Substitutions in a minibinder against a Parabacteroides HTH crp-type protein

The target is an HTH crp-type domain-containing protein from Parabacteroides, possibly just one domain of it. The site is a largely hydrophobic helical surface bordered by loops. All structures and outcomes here are computed predictions, with no experimental check.

Target sequence: MDANLSRDKVAGFLGQSFVRIPRKVFTMLFHGKGREKTIGMAYLILISEVYFADGRVCLKRRSYTCKRGEYVGRCEELAGCCGMSATTLRRSLKWLKDEGLIEMKRLEDGIFIRVCGYDFIMGFRRKGEEIPAKAAFLALEEAERRMGGRSMQFDCCSANGEGGMQ

Starting binder, 73 residues: NIFREKLFFIIRLLQRIYERLERGDPEVASEIDGYIRRLSRIAKEAEEAGDDKLMVRAQLALSVALYIKGQIR

Here is the predicted structure of the unmutated complex.
């Protein structure tokens, strides 16, 4: 298992199987106005900072379980990784949450973030396991479509009542 | 050396390269090919070393570089 996974992983990253980032993220990053570029940067950096495998994170004196695709840390630290202020990062994270690209919860001593569809983005599933990844991919495509209307809502993930409408 | 910097700096460098592409700079094609080769090597070496964080960073930067290359064609 592990040896085959390692070979598949190497072939996937080096053999033209790239990280699956929605085209709209690149459009924001390269063609967006200032805020949009900031959001695109925050999303890419967040994907690089979430756990690649399950583990634990200690904040000050508290320990949290952190699963693959999750981030637990201080907002100021993540903002530094993104090259932006904590205020700017918080705006970007709110946009990403409202669009359903992440889940986010404040902790007493930090922030918890989960990247929606992380396994699909990073290629952790075998080719026969597309249904959950397809749902996450469709959510990302819906966020792209809503960028033109400046919708703060992401309907495919919304059950919160407020997030359902533009 | 490209990965002596934080990932955000590398992405900003790639953003500037894209701006040069938009202005018609003829050197962009060779520069981006150089970055792609370097990033591919770094990702492979990181995988072999078991350095998952560096590997993911290299793959993300590579994805950005490949996007830029695709805009040339």
């Amino acid at each position: 298992m592990d040896a085959n996974l390692s070979r598949d992983k190497v072939a996937g990253f080096l053999g033209q199987s790239f990280v699956r980032i929605p085209r709209k993220v690149f459009t924001m990053l390269f063609h967006g106005k200032g805020r949009e570029k900031t959001i695109g940067m925050a999303y890419l950096i967040l994907i690089s900072e979430v756990y690649f495998a399950d583990g634990r994170v200690c904040l000050k004196r508290r320990s949290y379980t952190c699963k693959r695709g999750e981030y637990v840390g201080r907002c100021e630290e993540l903002a530094g990784c993104c090259g932006m202020s904590a205020t700017t990062l918080r705006r970007s994270l709110k946009w990403l949450k409202d669009e359903g690209l992440i889940e986010m919860k404040r902790l007493e001593d930090g922030i918890f973030i989960r990247v929606c569809g992380y396994d699909f983005i990073m290629g952790f599933r075998r080719k026969g396991e597309e249904i959950p990844a397809k749902a996450a991919f469709l959510a990302l495509e819906e966020a792209e479509r809503r960028m033109g209307g400046r919708s703060m809502q992401f309907d495919c993930c919304s059950a919160n009542g407020e997030g359902g409408m533009q | 050396n490209i990965f002596r910097e934080k990932l955000f700096f590398i992405i900003r460098l790639l953003q500037r390269i894209y701006e040069r592409l938009e202005r018609g700079d003829p050197e962009v094609a060779s520069e981006i090919d150089g970055y792609i080769r370097r990033l591919s090597r770094i990702a492979k070496e990181a995988e072999e070393a078991g350095d998952d964080k560096l590997m993911v960073r290299a793959q993300l930067a590579l994805s950005v570089a490949l996007y830029i290359k695709g805009q040339i064609r």

Binder helix 1 lies along the target's L29, F30, H31, M41, L44, I45 and C81 to G83, while helix 3 covers the target's F26, F30, I47, S48 and F52. Each mutant is made from the incumbent, the best design so far, and compared with it. Substitutions always refer to the binder.

With Y18L and R57Q, predicted affinity decreases sharply. In helix 1, leucine keeps tyrosine's contact with target F30 but loses the packing and hydrogen bond to target H31. In helix 3, neutral glutamine gives up the salt bridge to target E49. The pose shifts, and either loss could be responsible.

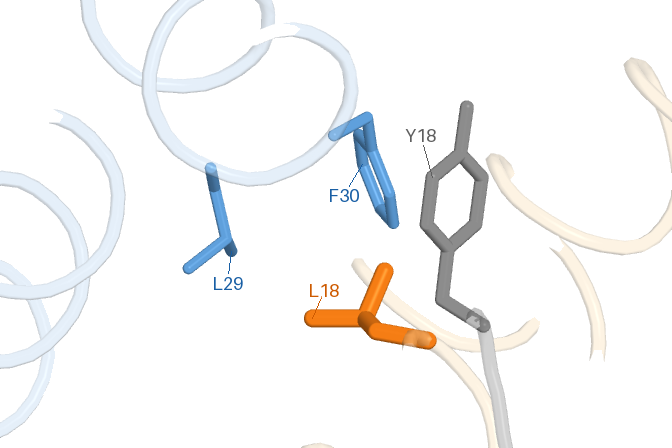
Y18L near target L29 and F30, with the old side chain gray, the new one orange and target residues blue. Only one of the repeated predictions is pictured each time, with dashes for its possible hydrogen bonds; the text goes by what most predictions agree on, which may be fewer bonds.

The mutant with K53Y and V56I comes out far behind in the prediction. Tyrosine cannot replace lysine's salt bridge from helix 3 to target E49, and isoleucine keeps target F52 and M122 but loses S48. The binder moves, perhaps through lost charge pairing or added bulk.

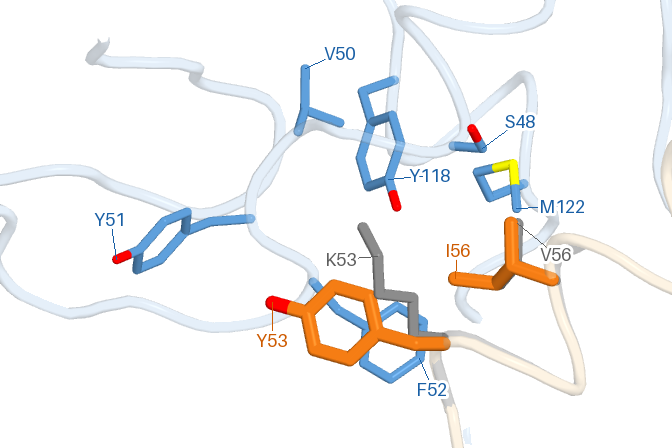
K53Y and V56I with target S48, V50, F52 and M122.

Predicted binding is much weaker with I11L and V64R, and no reliable pose emerges. Binder I11 sits against target L29, M41 and L44, and binder V64 against target F26 and F30. A long, charged arginine on that aromatic patch is the likelier culprit.

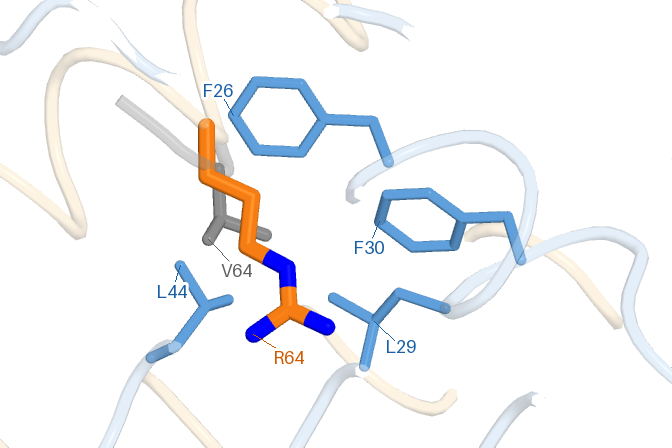
V64R laid onto the incumbent's pose, with target F26, L29, F30 and L44.

L7D with M55Q underperforms badly in silico. Aspartate trades leucine's packing on target I45 for a place near the like-charged target E49, which probably repels it. Glutamine loses methionine's contacts with target F13 and F52, and the pose shifts.

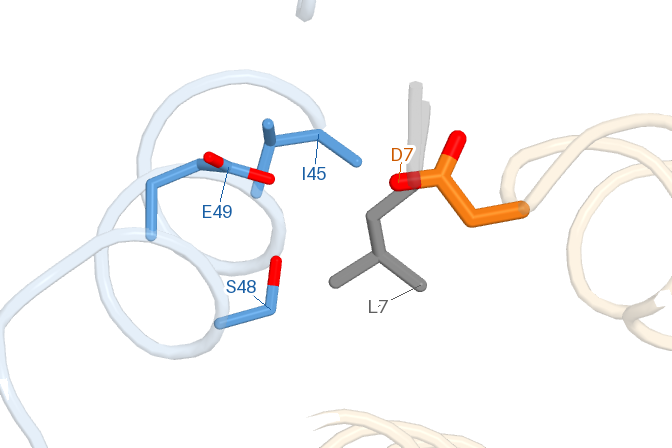
L7D with target I45, S48 and E49.

L7F and Q15L leave predicted affinity about the same, so the incumbent stays. Phenylalanine keeps target I45 and adds S48. Leucine still packs on target L29 and F30, without glutamine's hydrogen bond to the L29 backbone. The pose shifts and some helix 1 packing goes, so gains and losses may cancel.

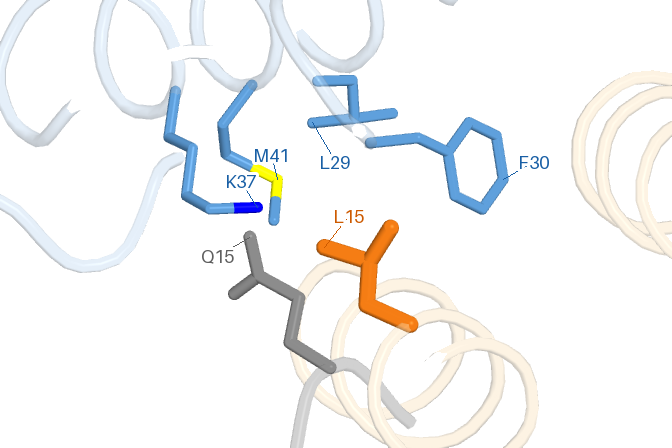
Q15L with target L29, F30, K37 and M41.

For R12W with I68F, predicted affinity decreases steeply and the binder cannot be placed with confidence. In the incumbent, R12 hydrogen-bonds to the backbone of target G83 and I68 rests on target F30. Either large ring might fit poorly.

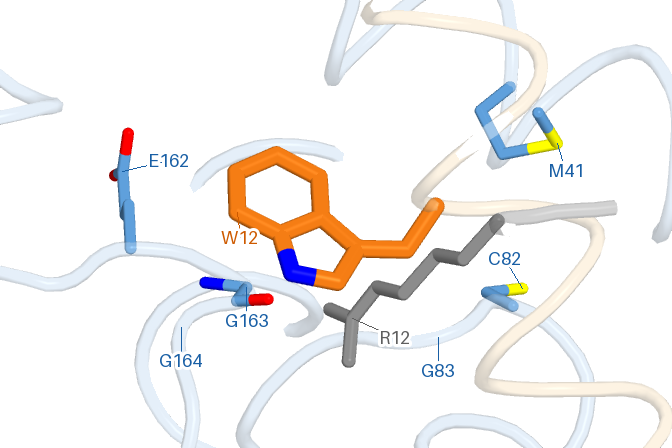
R12W with target M41, C82 and G83.

Y18F with M55F comes out level in the prediction and is not kept. Without its hydroxyl, the ring at 18 loses the hydrogen bond to target H31 but still packs on F30 and H31. Binder residue 55 swaps target F13 and F52 for target F18. Binder S63 also gains a hydrogen bond to target S17.

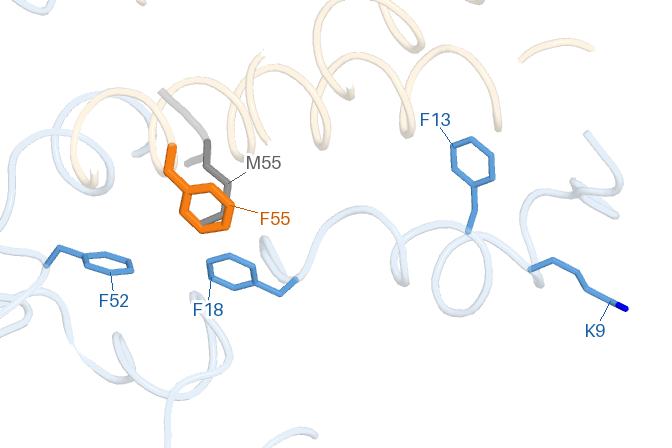
M55F with target K9, F13, F18 and F52.

Predicted binding is far weaker with R57F and Y67L. Phenylalanine forfeits the salt bridge to target E49 and finds no lasting partner. Leucine keeps target F26 but loses F30, which the larger tyrosine reached. In the shifted pose, binder I11 and R12 lose contacts too.

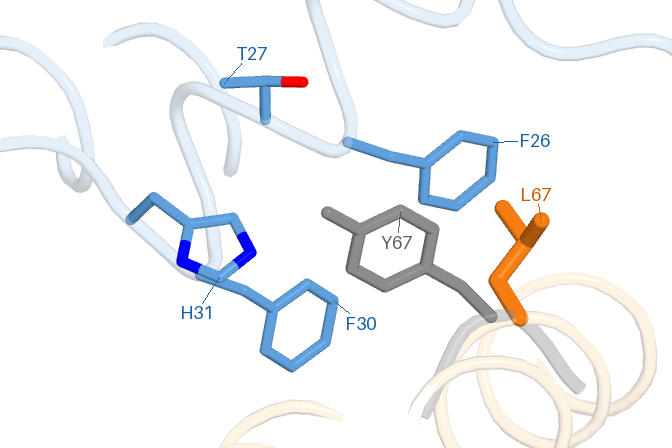
Y67L with target F26, T27, F30 and H31.

The L14F and I68R mutant falls well behind in the prediction, with no dependable pose. Binder L14 only grazes target F30, while I68 packs against it. Crowding around that ring, or a charge beside it, could explain the result.

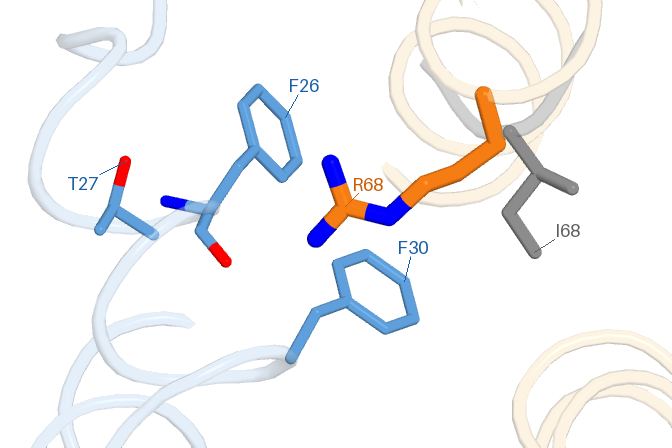
I68R laid onto the incumbent's pose, with target F26, T27 and F30.

With M55Q and Y67V, predicted affinity decreases greatly and the pose is uncertain. Glutamine puts a polar group where methionine met target F13 and F52, and valine is probably too short to cover target F26 and F30 as tyrosine did.

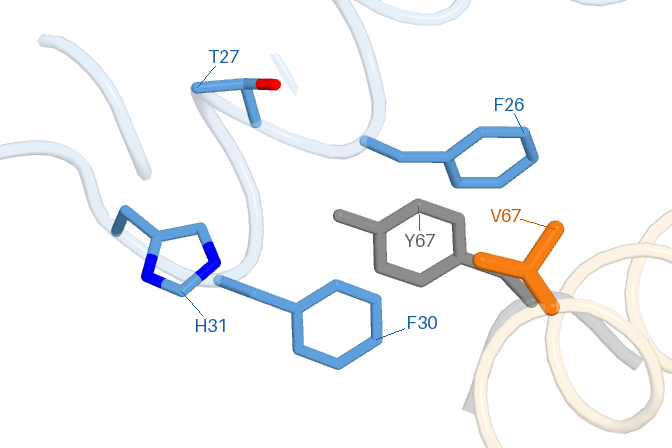
Y67V laid onto the incumbent's pose, with target F26, T27, F30 and H31.

F8W with Y18T strongly underperforms in silico. Tryptophan keeps all of phenylalanine's partners, target M41, I45 and C81 to G83, although the pose shifts. Threonine retains target F30 but loses H31, as leucine did. This hints that position 18 needs a ring, though tryptophan's bulk may also count.

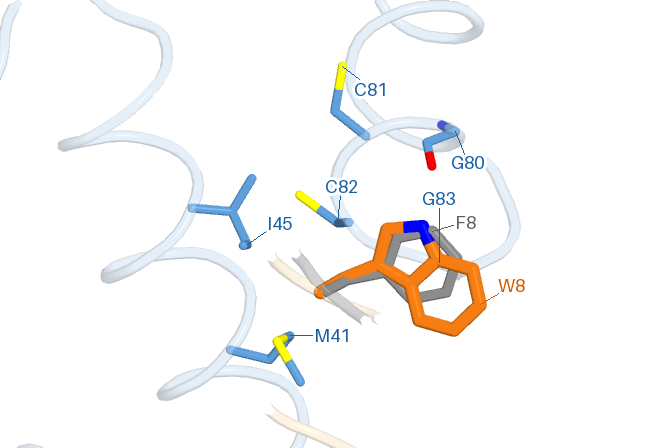
F8W with target M41, I45, C81, C82 and G83.

Predicted binding is much weaker for V64R with I68L, which yields no trustworthy pose. Both positions face target F30 in the incumbent. This repeats the earlier V64R result with a different partner, suggesting that arginine suits the patch poorly, though leucine is not cleared.

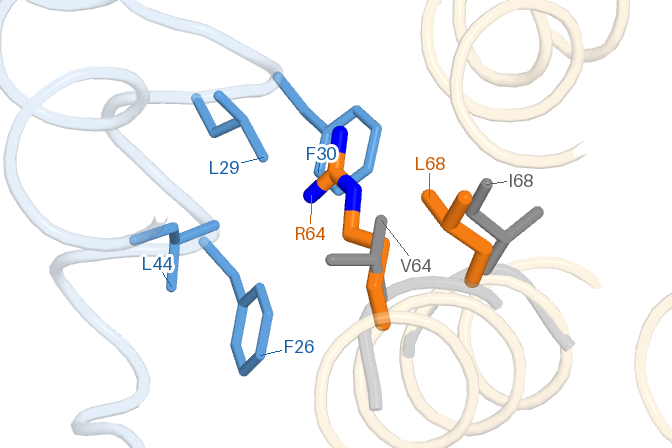
V64R and I68L laid onto the incumbent's pose, with target F26, L29, F30 and L44.

D52F and K53E together come out far behind in the prediction, without a credible pose. Binder D52 packs on target F52, where a ring may not fit. Glutamate reverses the charge that paired with target E49, plausibly turning attraction into repulsion.

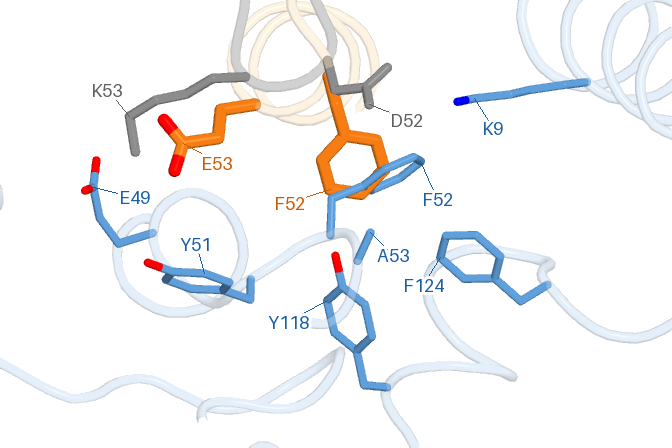
D52F and K53E laid onto the incumbent's pose, with target E49, Y51 and F52.

Predicted affinity is essentially unchanged by K6V and E22T, and the incumbent remains. Binder K6, in a loop, merely brushes target G80, as E22 in helix 1 does target H31. Neither replacement makes a steady contact. The pose shifts, but these positions appear peripheral.

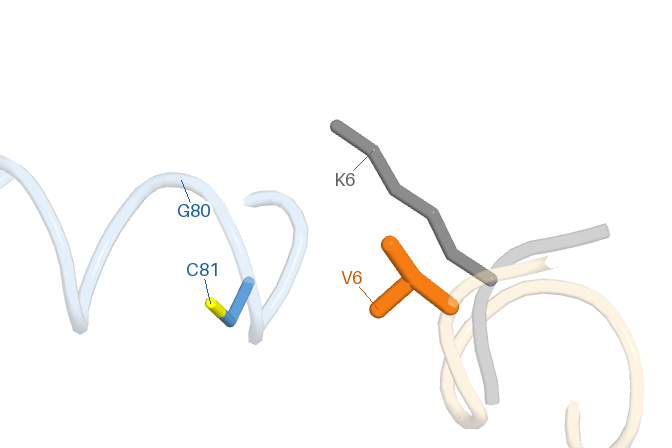
K6V with target G80 and C81.

L7F with Y18F underperforms by a wide margin in silico. In the shifted pose, the ring at 7 loses target I45, and the ring at 18 leaves target F30 and H31 and only skims V10. Each appeared earlier in a neutral mutant, and the contacts do not explain why they combine so poorly.

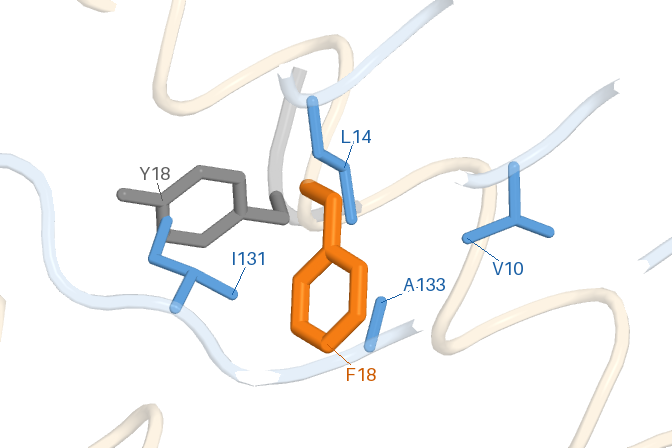
Y18F with target V10, L14, I131 and A133.

With Y18F and E47R, predicted affinity increases, and this mutant becomes the incumbent. Phenylalanine keeps the packing on target F30 and H31 without the hydrogen bond. In helix 2, glutamate had no steady contact and arginine just grazes target S17. The charge reversal may help, but the contacts offer no clear explanation and neither substitution is tested alone.

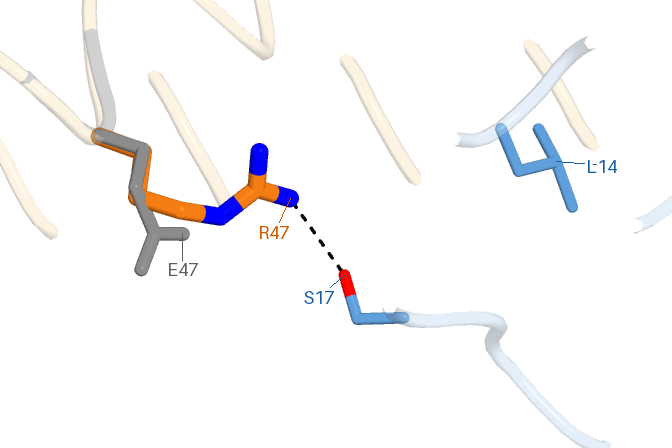
E47R with target L14 and S17.

Adding I11L and V64A makes predicted binding stronger, and both are kept. Leucine holds target M41 and L44 while releasing L29, and alanine still touches target F26 and F30. Binder L14 now packs on target F30, S63 on target F26 and Y67 on target H31. The smaller alanine may let the helices settle closer, though the credit is shared. The gain also points to arginine as the trouble in the earlier I11L and V64R mutant.

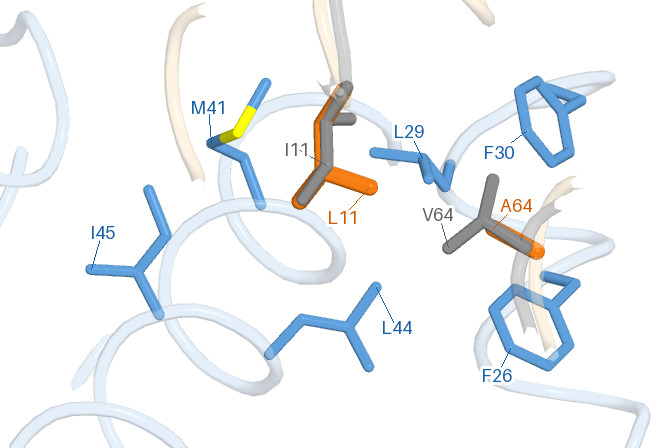
I11L and V64A with target F26, L29, F30, M41, L44 and I45.

The best design carries I11L, Y18F, E47R and V64A. It outperforms the start in silico, and its interface is modelled with confidence.

Final binder: NIFREKLFFILRLLQRIFERLERGDPEVASEIDGYIRRLSRIAKEAREAGDDKLMVRAQLALSAALYIKGQIR

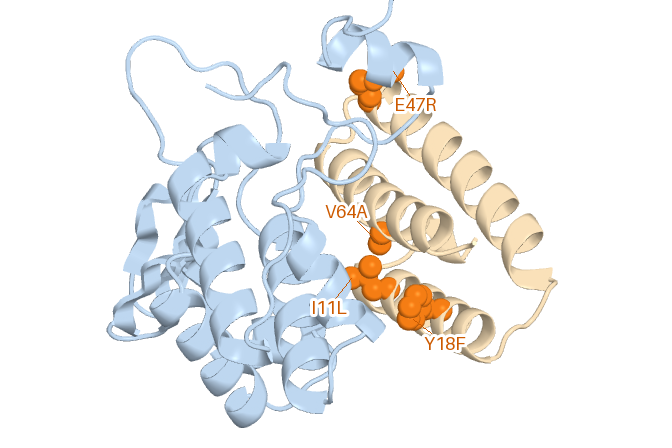
The final complex, with the target pale blue, the binder pale orange and side chains that differ from the start as orange spheres.

The predictions favor close hydrophobic cover of target F26, F30 and H31, with rings at binder positions 18 and 67, a small residue at 64, leucine at 14 and isoleucine at 68. In helix 1, binder L7, F8 and L11 cover target M41, L44 and I45, and Q15 hydrogen-bonds to the target L29 backbone. In helix 3, binder M55, V56 and L60 supply nonpolar packing around target I47, S48 and F52, and Q59 hydrogen-bonds to target S17.

The predictions also favor keeping binder K53 and R57, which pair with target E49 in the starting design, although neither salt bridge appears in the final model. They disfavor arginine at 64 or 68, acidic residues at 7 or 53, glutamine at 55, and smaller, nonaromatic side chains at 18 or 67. Because every mutant pairs two substitutions, each of these preferences is an inference.